# Two Helices Against a Helical Groove: A Minibinder for an Excisionase-Family Protein

The target is the DNA binding domain protein, excisionase family, from Promicromonosporaceae.

Target sequence: MSDVLERDAATLHRAIRHGNPLENVQLHQSTIQYLAGVLDARLLGGVAQHDEHAEEVAPTKAAELLGVSRPHVRRLMDEGTLPFRMVGTHHRIPLEAVTALREAERASMADGMAALSRLQDELGLSE

Starting binder sequence: SRKMSEKERELRAELIELIEEWEKKKETLVSNGLGSEESREYYEDVINFLSRARRIDERLLRRFQ

Everything described here, structures and effects on binding alike, was computed with a structural model rather than measured; the effects are likely but remain unverified.

## The end of helix 1

The first variant carried Thr28→Phe + Asn32→Gln, both near the end of the binder's helix 1. In the starting design, the parent here, Thr28 had no lasting contact with the target. Asn32 lay against the target's Val68 and Ser69, and its side chain hydrogen-bonded to the backbone of Ser69. With both changes installed, the binder was predicted to prove superior, and both were carried forward. Phe28 now packed against the target's Val68 and His72, while Gln32 kept the backbone bond and added one to the side chain of Ser69. A plausible reason is that an aromatic ring filled space that threonine had left open, though the two changes were not separated.

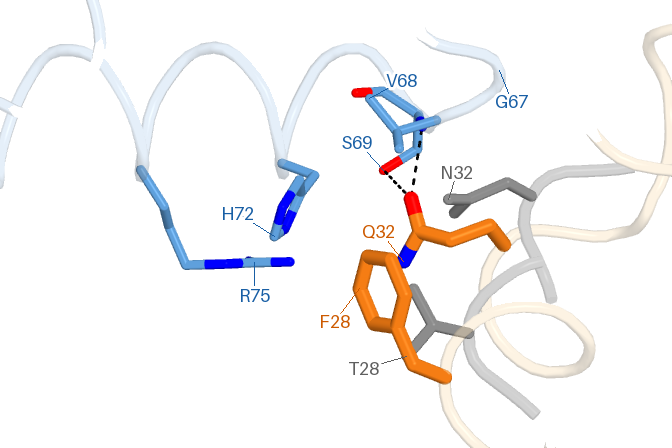
Thr28→Phe and Asn32→Gln beside the target's Val68, Ser69 and His72, with the old side chains gray, the new ones orange and the target's residues blue. Each close-up shows one of several predicted models, with close polar atoms joined by dashes; the text follows the consensus of the predictions, so the two can differ.

The next variant combined Trp22→Met + Phe28→His + Ala53→Ile. In the parent, Trp22 on helix 1 packed against the target's Met109 and Gly112, Phe28 against Val68 and His72, and Ala53 on helix 2 against Leu116. One would expect this variant, compared with the parent, to bind the target much more weakly; the parent was kept. The model could not place the altered binder reliably, so no new contacts can be read. The loss of two large aromatic surfaces may have contributed, but the three changes cannot be told apart.

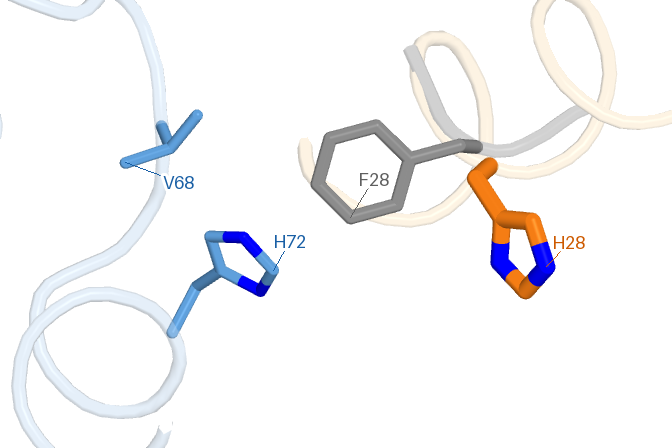
Phe28→His near the target's Val68 and His72, with the variant laid onto the parent's pose.

## The inner face of helix 2

Three helix 2 positions changed together in Glu38→Asp + Phe49→Tyr + Ala53→Pro. Glu38 had formed salt bridges with the target's Arg102 and Arg106. Phe49 had packed against Gly112, Met113 and Leu116, and Ala53 against Leu116. Under these changes, the predicted affinity moved sharply downward, and the parent stayed in place. Again the variant had no dependable pose. Proline in the middle of a helix usually disrupts it, which is a likely contributor here, but the trio leaves the shares of the other two changes unknown.

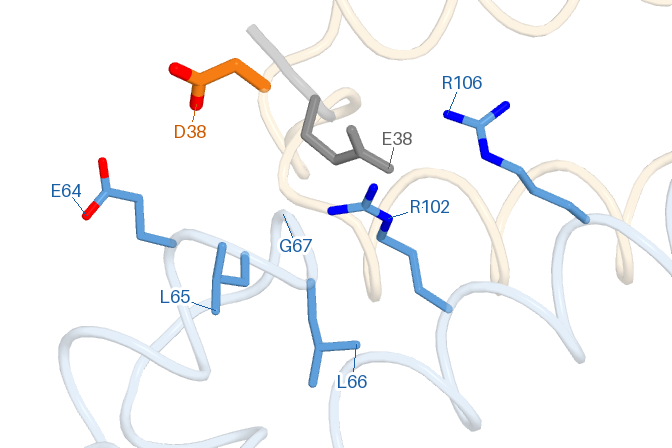
Glu38→Asp near the target's Arg102 and Arg106, with the variant laid onto the parent's pose.

A single change, Ile56→Met, came next. Ile56, further along helix 2, packed against the target's Leu116 and Gln120. Flag on Ile56→Met: a probable no-op for affinity, by prediction, so the parent was retained. Met56 kept both neighbors and also reached Leu119. Its longer, flexible side chain probably explains the extra reach, but the added contact brought no clear predicted benefit.

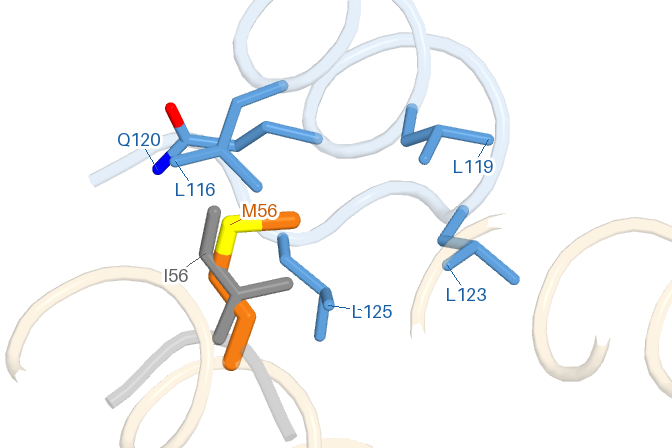
Ile56→Met against the target's Leu116, Leu119 and Gln120.

## The loop and the start of helix 2

The same methionine returned in Ser36→Thr + Ser39→Gly + Ile56→Met. Ser36, in the loop between the helices, only grazed the target's Gly67; Ser39, early in helix 2, packed against that glycine. Ile56 still lay on Leu116 and Gln120. With these changes installed, the binder was predicted to prove superior, and all three were carried forward. Thr36 lightly touched Glu64 and Gly67, Gly39 had only a slight contact with Gly67, and Met56 again added Leu119. Glu38 lost its salt bridge with Arg102. Because methionine alone had made little difference, the gain probably depended on one or both of the other changes, or on the combination. The contacts do not show why.

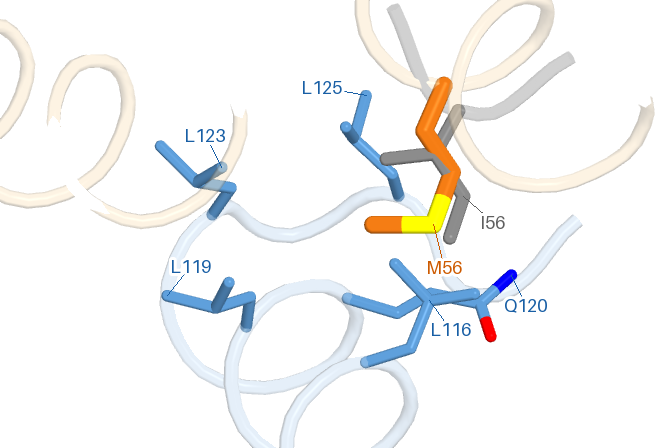
Ile56→Met against the target's Leu116, Leu119 and Gln120, from the variant that also changed Ser36 and Ser39.

## Position 32 and the target's Ser69

Gln32→Ser + Leu60→Tyr altered both helices. In the parent, Gln32 packed against the target's Val68 and His72 and made side-chain hydrogen bonds to the backbone and side chain of Ser69. Leu60, late in helix 2, packed against Leu123. One would expect this variant, compared with the parent, to bind the target far more weakly, and neither change was kept. Ser32 touched Val68 and met Ser69 only through a backbone-to-backbone hydrogen bond; Tyr60 remained on Leu123. Elsewhere, Glu8, Leu11 and Tyr42 each lost a contact. Serine was probably too short to replace glutamine's reach, though tyrosine's part is unresolved.

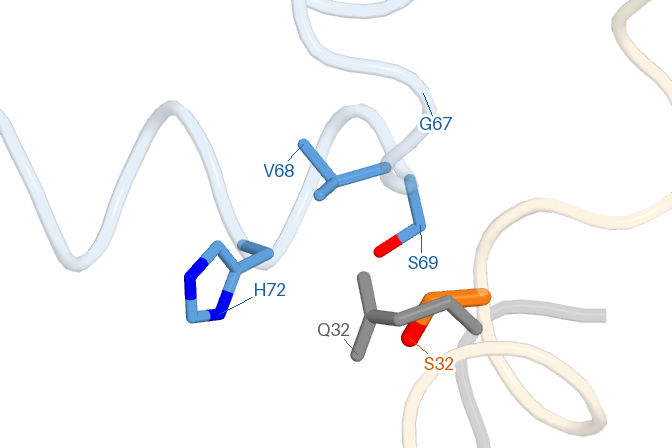
Gln32→Ser beside the target's Val68, Ser69 and His72.

Position 32 changed again in Gln32→Leu + Glu38→Gln. Gln32 had the same contacts as before, while Glu38 packed against the target's Gly67 and formed a salt bridge with Arg106. Under these changes, the predicted affinity moved steeply downward, and the parent was kept. Leu32 retained only His72, and Gln38 just brushed Glu64 and Gly67. Phe28 also lost its contact with Val68. Leucine is similar in size to glutamine but cannot hydrogen-bond through its side chain, so the lost bonds to Ser69 are a reasonable suspect, with the effect of Gln38 still entangled.

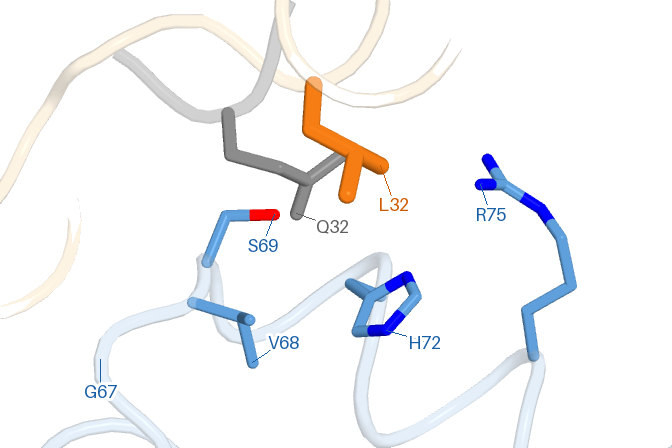
Gln32→Leu beside the target's Ser69 and His72.

## The middle of both helices

Leu18→Phe + Glu41→Gln paired a buried position with a marginal one. Leu18, midway along helix 1, packed against the target's Ala115; Glu41 on helix 2 barely met Arg106. Flag on Leu18→Phe + Glu41→Gln: a probable large loss of affinity, by prediction. The parent was unchanged. Phe18 shifted to Gly112 and Leu116, and Gln41 lost its slight contact. Phe49 gained Met109, but Glu8 and Leu11 gave up contacts with Leu123 and Leu119. The larger ring may have fitted poorly in a space suited to leucine, although the pair was not separated.

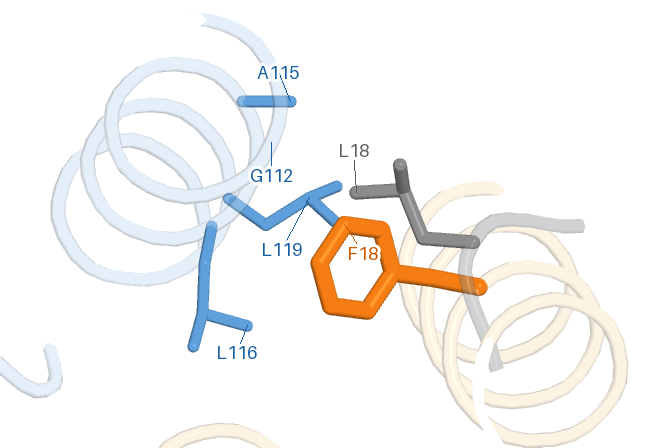
Leu18→Phe against the target's Gly112, Ala115 and Leu116.

Thr36→Tyr + Gly39→Leu + Tyr42→Trp placed larger side chains along the loop and helix 2. Thr36 and Gly39 had made only slight contacts, the former with the target's Glu64 and Gly67, the latter with Gly67. Tyr42 had packed against Glu105, Arg106 and Met109. With these changes installed, the binder was predicted to prove much inferior, and none was adopted. Tyr36 left the target, Leu39 packed on Gly67, and Trp42 kept only Met109. Phe28 also lost Val68. The added bulk may have disturbed the close approach of the helices, but no single change can be blamed.

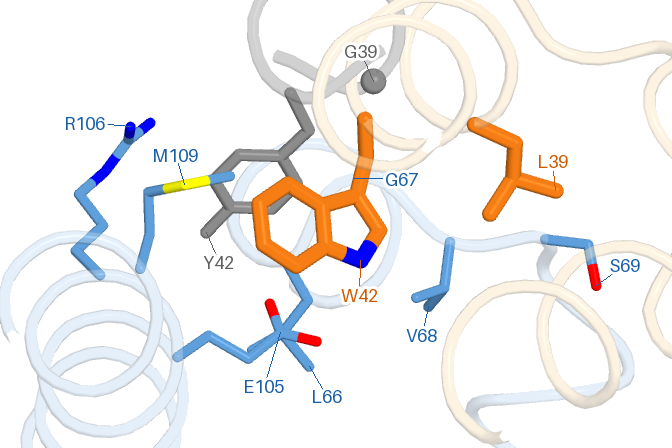
Gly39→Leu and Tyr42→Trp near the target's Gly67, Glu105, Arg106 and Met109.

## The far ends and the outer edge

Glu8→Phe + Arg59→Gln concerned opposite ends of the binder chain. Glu8, early in helix 1, packed against the target's Leu123. Arg59, late in helix 2, lay on Leu125 and its side chain hydrogen-bonded to that residue's backbone. One would expect this variant, compared with the parent, to bind the target more weakly, and the parent stood. Phe8 still packed on Leu123. Gln59 still touched Leu125 but now bonded to the backbone of Ser126, and Met56 gained Leu125. Glutamine is shorter than arginine and uncharged, which may have weakened this edge; the contacts alone do not settle which change mattered.

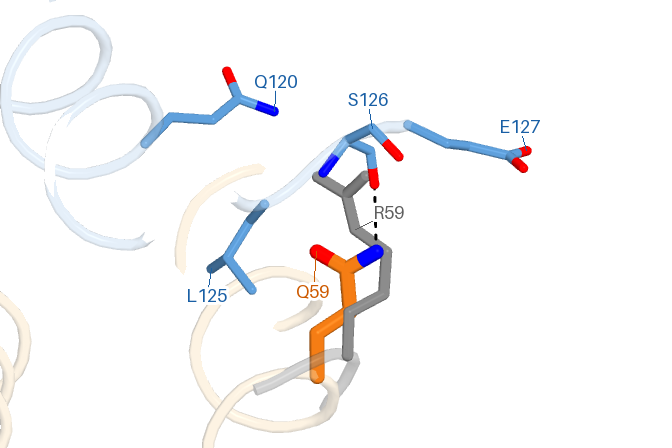
Arg59→Gln beside the target's Leu125 and Ser126.

Glu37→Pro tested the start of helix 2 by itself. Glu37 had no lasting contact with the target. Under this change, the predicted affinity did not move appreciably, and glutamate was retained. Pro37 made no lasting contact either. The likely reason is simply that this side chain lies away from the target, while proline is often tolerated in a helix's first turn.

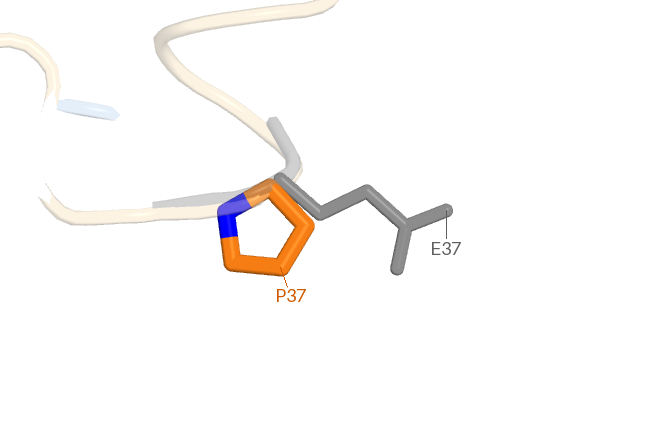
Glu37→Pro at the start of the binder's helix 2, with no target residue close enough to be drawn.

## The aromatic positions of helix 1

Trp22→Arg + Phe28→Ile changed both large aromatic residues on this helix. Trp22 packed against the target's Met109 and Gly112, and Phe28 against Val68 and His72. Flag on Trp22→Arg + Phe28→Ile: a probable large loss of affinity, by prediction, which left the parent in place. No trustworthy pose emerged, so the new side chains' contacts are unknown. Replacing a broad ring with a charged chain beside Met109 probably cost favorable packing, but isoleucine changed at the same time.

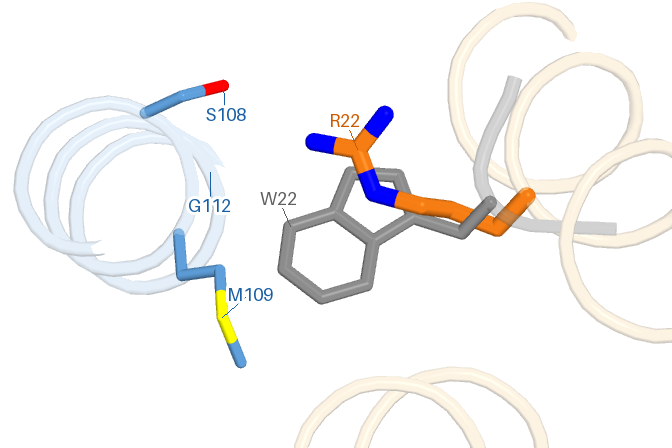
Trp22→Arg near the target's Met109 and Gly112, with the variant laid onto the parent's pose.

Phe28→Leu + Gly39→Ala + Arg52→Ile reached across both helices. Phe28 had its usual two neighbors, and Gly39 only skimmed the target's Gly67. Arg52, midway along helix 2, packed on Leu116 and hydrogen-bonded to Ser117 and Gln120. With these changes installed, the binder was predicted to prove greatly inferior, and the parent was kept. Leu28 held His72 but not Val68; Ala39 changed little; Ile52 kept Leu116 without the hydrogen bonds. Gln32 also lost both bonds to Ser69. Leucine's smaller, nonaromatic side chain may have covered this corner less well, but the effects remain combined.

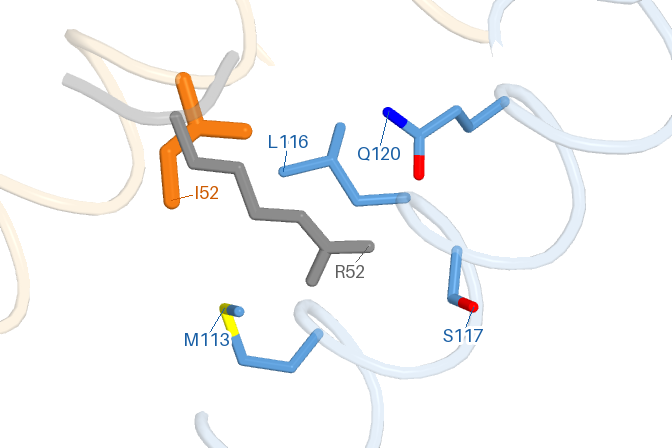
Arg52→Ile beside the target's Leu116, Ser117 and Gln120.

## Helix 2 from its start to its end

Arg63→Gly removed a side chain near the binder's C-terminus. Arg63 had hydrogen-bonded to the backbones of the target's Leu123 and Gly124. One would expect this variant, compared with the parent, to bind the target about as tightly, so arginine stayed. Gly63 made no lasting contact, and Lys25 on helix 1 lost its salt bridge with Glu105. The contact losses alone would suggest a penalty, and they do not explain its absence.

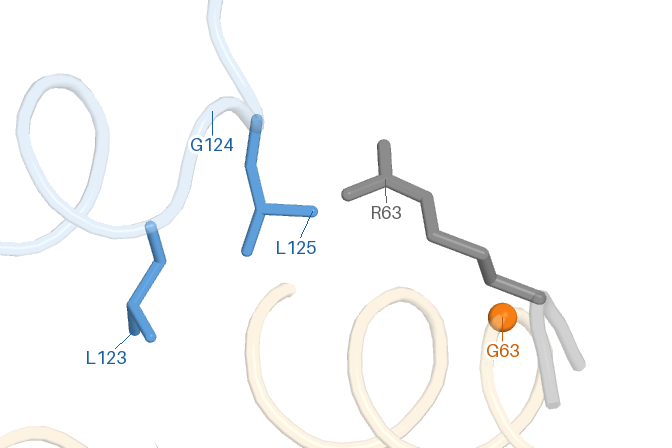
Arg63→Gly near the target's Leu123 and Gly124.

Glu38→Val stood alone. Glu38, early in helix 2, packed against the target's Gly67 and formed a salt bridge with Arg106. Under this change, the predicted affinity moved upward, and valine was carried forward. Val38 still packed on Gly67 but gave up the salt bridge. A likely reading is that a compact nonpolar side chain suited this contact better than a charged one, whose salt bridge was worth less than it appeared.

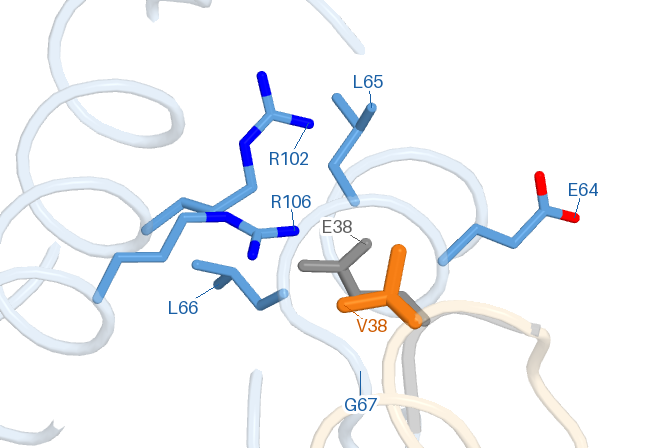
Glu38→Val near the target's Gly67 and Arg106.

Arg52→Asn revisited the middle of helix 2. Arg52 still packed on the target's Leu116 and hydrogen-bonded to Ser117 and Gln120. Flag on Arg52→Asn: a probable no-op for affinity, by prediction, and the parent kept its arginine. Asn52 only grazed Leu116 and made neither hydrogen bond. Asparagine's shorter side chain probably accounts for the lost reach, yet those bonds seemed to carry little net predicted value.

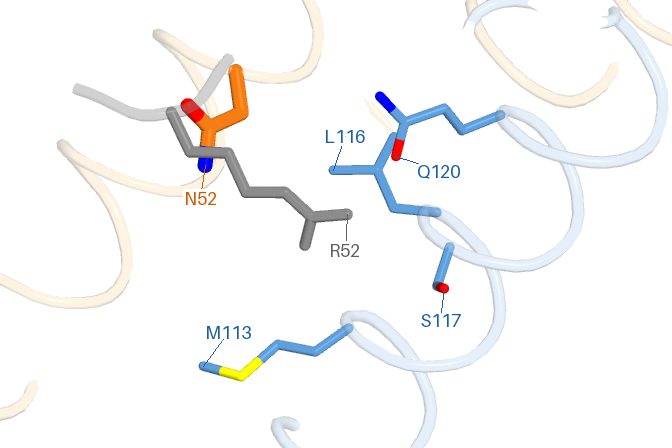
Arg52→Asn beside the target's Leu116, Ser117 and Gln120.

The best design was therefore the parent carrying Phe28, Gln32, Thr36, Val38, Gly39 and Met56, predicted to bind far better than the starting design.

Final binder sequence: SRKMSEKERELRAELIELIEEWEKKKEFLVSQGLGTEVGREYYEDVINFLSRARRMDERLLRRFQ

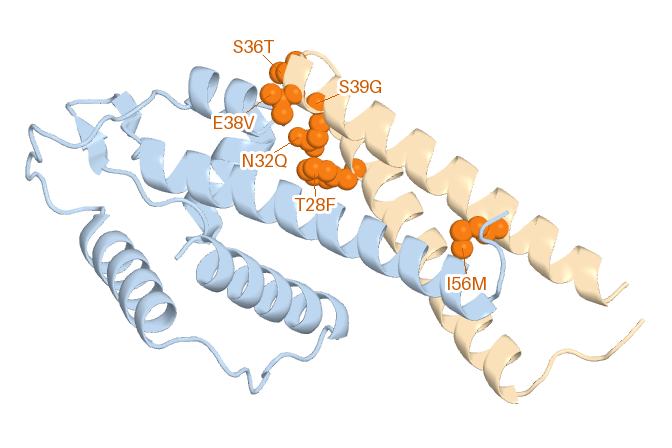
The whole final complex, with the target pale blue, the binder pale orange and the side chains that differ from the start shown as orange spheres.

## What this target wants from a binder

The predictions favor a largely nonpolar pair of helices with a few well-placed polar groups. On helix 1, Trp22 covers the target's Met109 and Gly112, and Phe28 covers Val68 and His72. Both are best kept aromatic: every variant that replaced either was predicted to be far weaker, although always with other changes present. Leucine is the safer choice at position 18, where phenylalanine appeared in a failing pair.

Position 32 favors a side chain long enough to reach Ser69 and able to hydrogen-bond there. Glutamine did both; serine and leucine appeared only in much weaker variants, each with a second change.

On helix 2, position 38 favors small, nonpolar valine over glutamate, the clearest single-change lesson. Tyr42, Phe49 and Ala53 are worth preserving, with proline at 53 a particular risk, though none was tested alone. Threonine at 36 and glycine at 39 belonged to a favorable combination, while bulky replacements there accompanied a large loss. Position 56 accepts isoleucine or methionine. Arg59 is prudently retained, with its individual value unproven.

Positions 37, 52 and 63 offer more freedom: proline, asparagine and glycine, respectively, were each predicted to be nearly neutral alone. The broader caution is against counting contacts as if each were worth the same. Here, losing a salt bridge at 38 accompanied a gain, and losing hydrogen bonds at 52 or 63 changed little.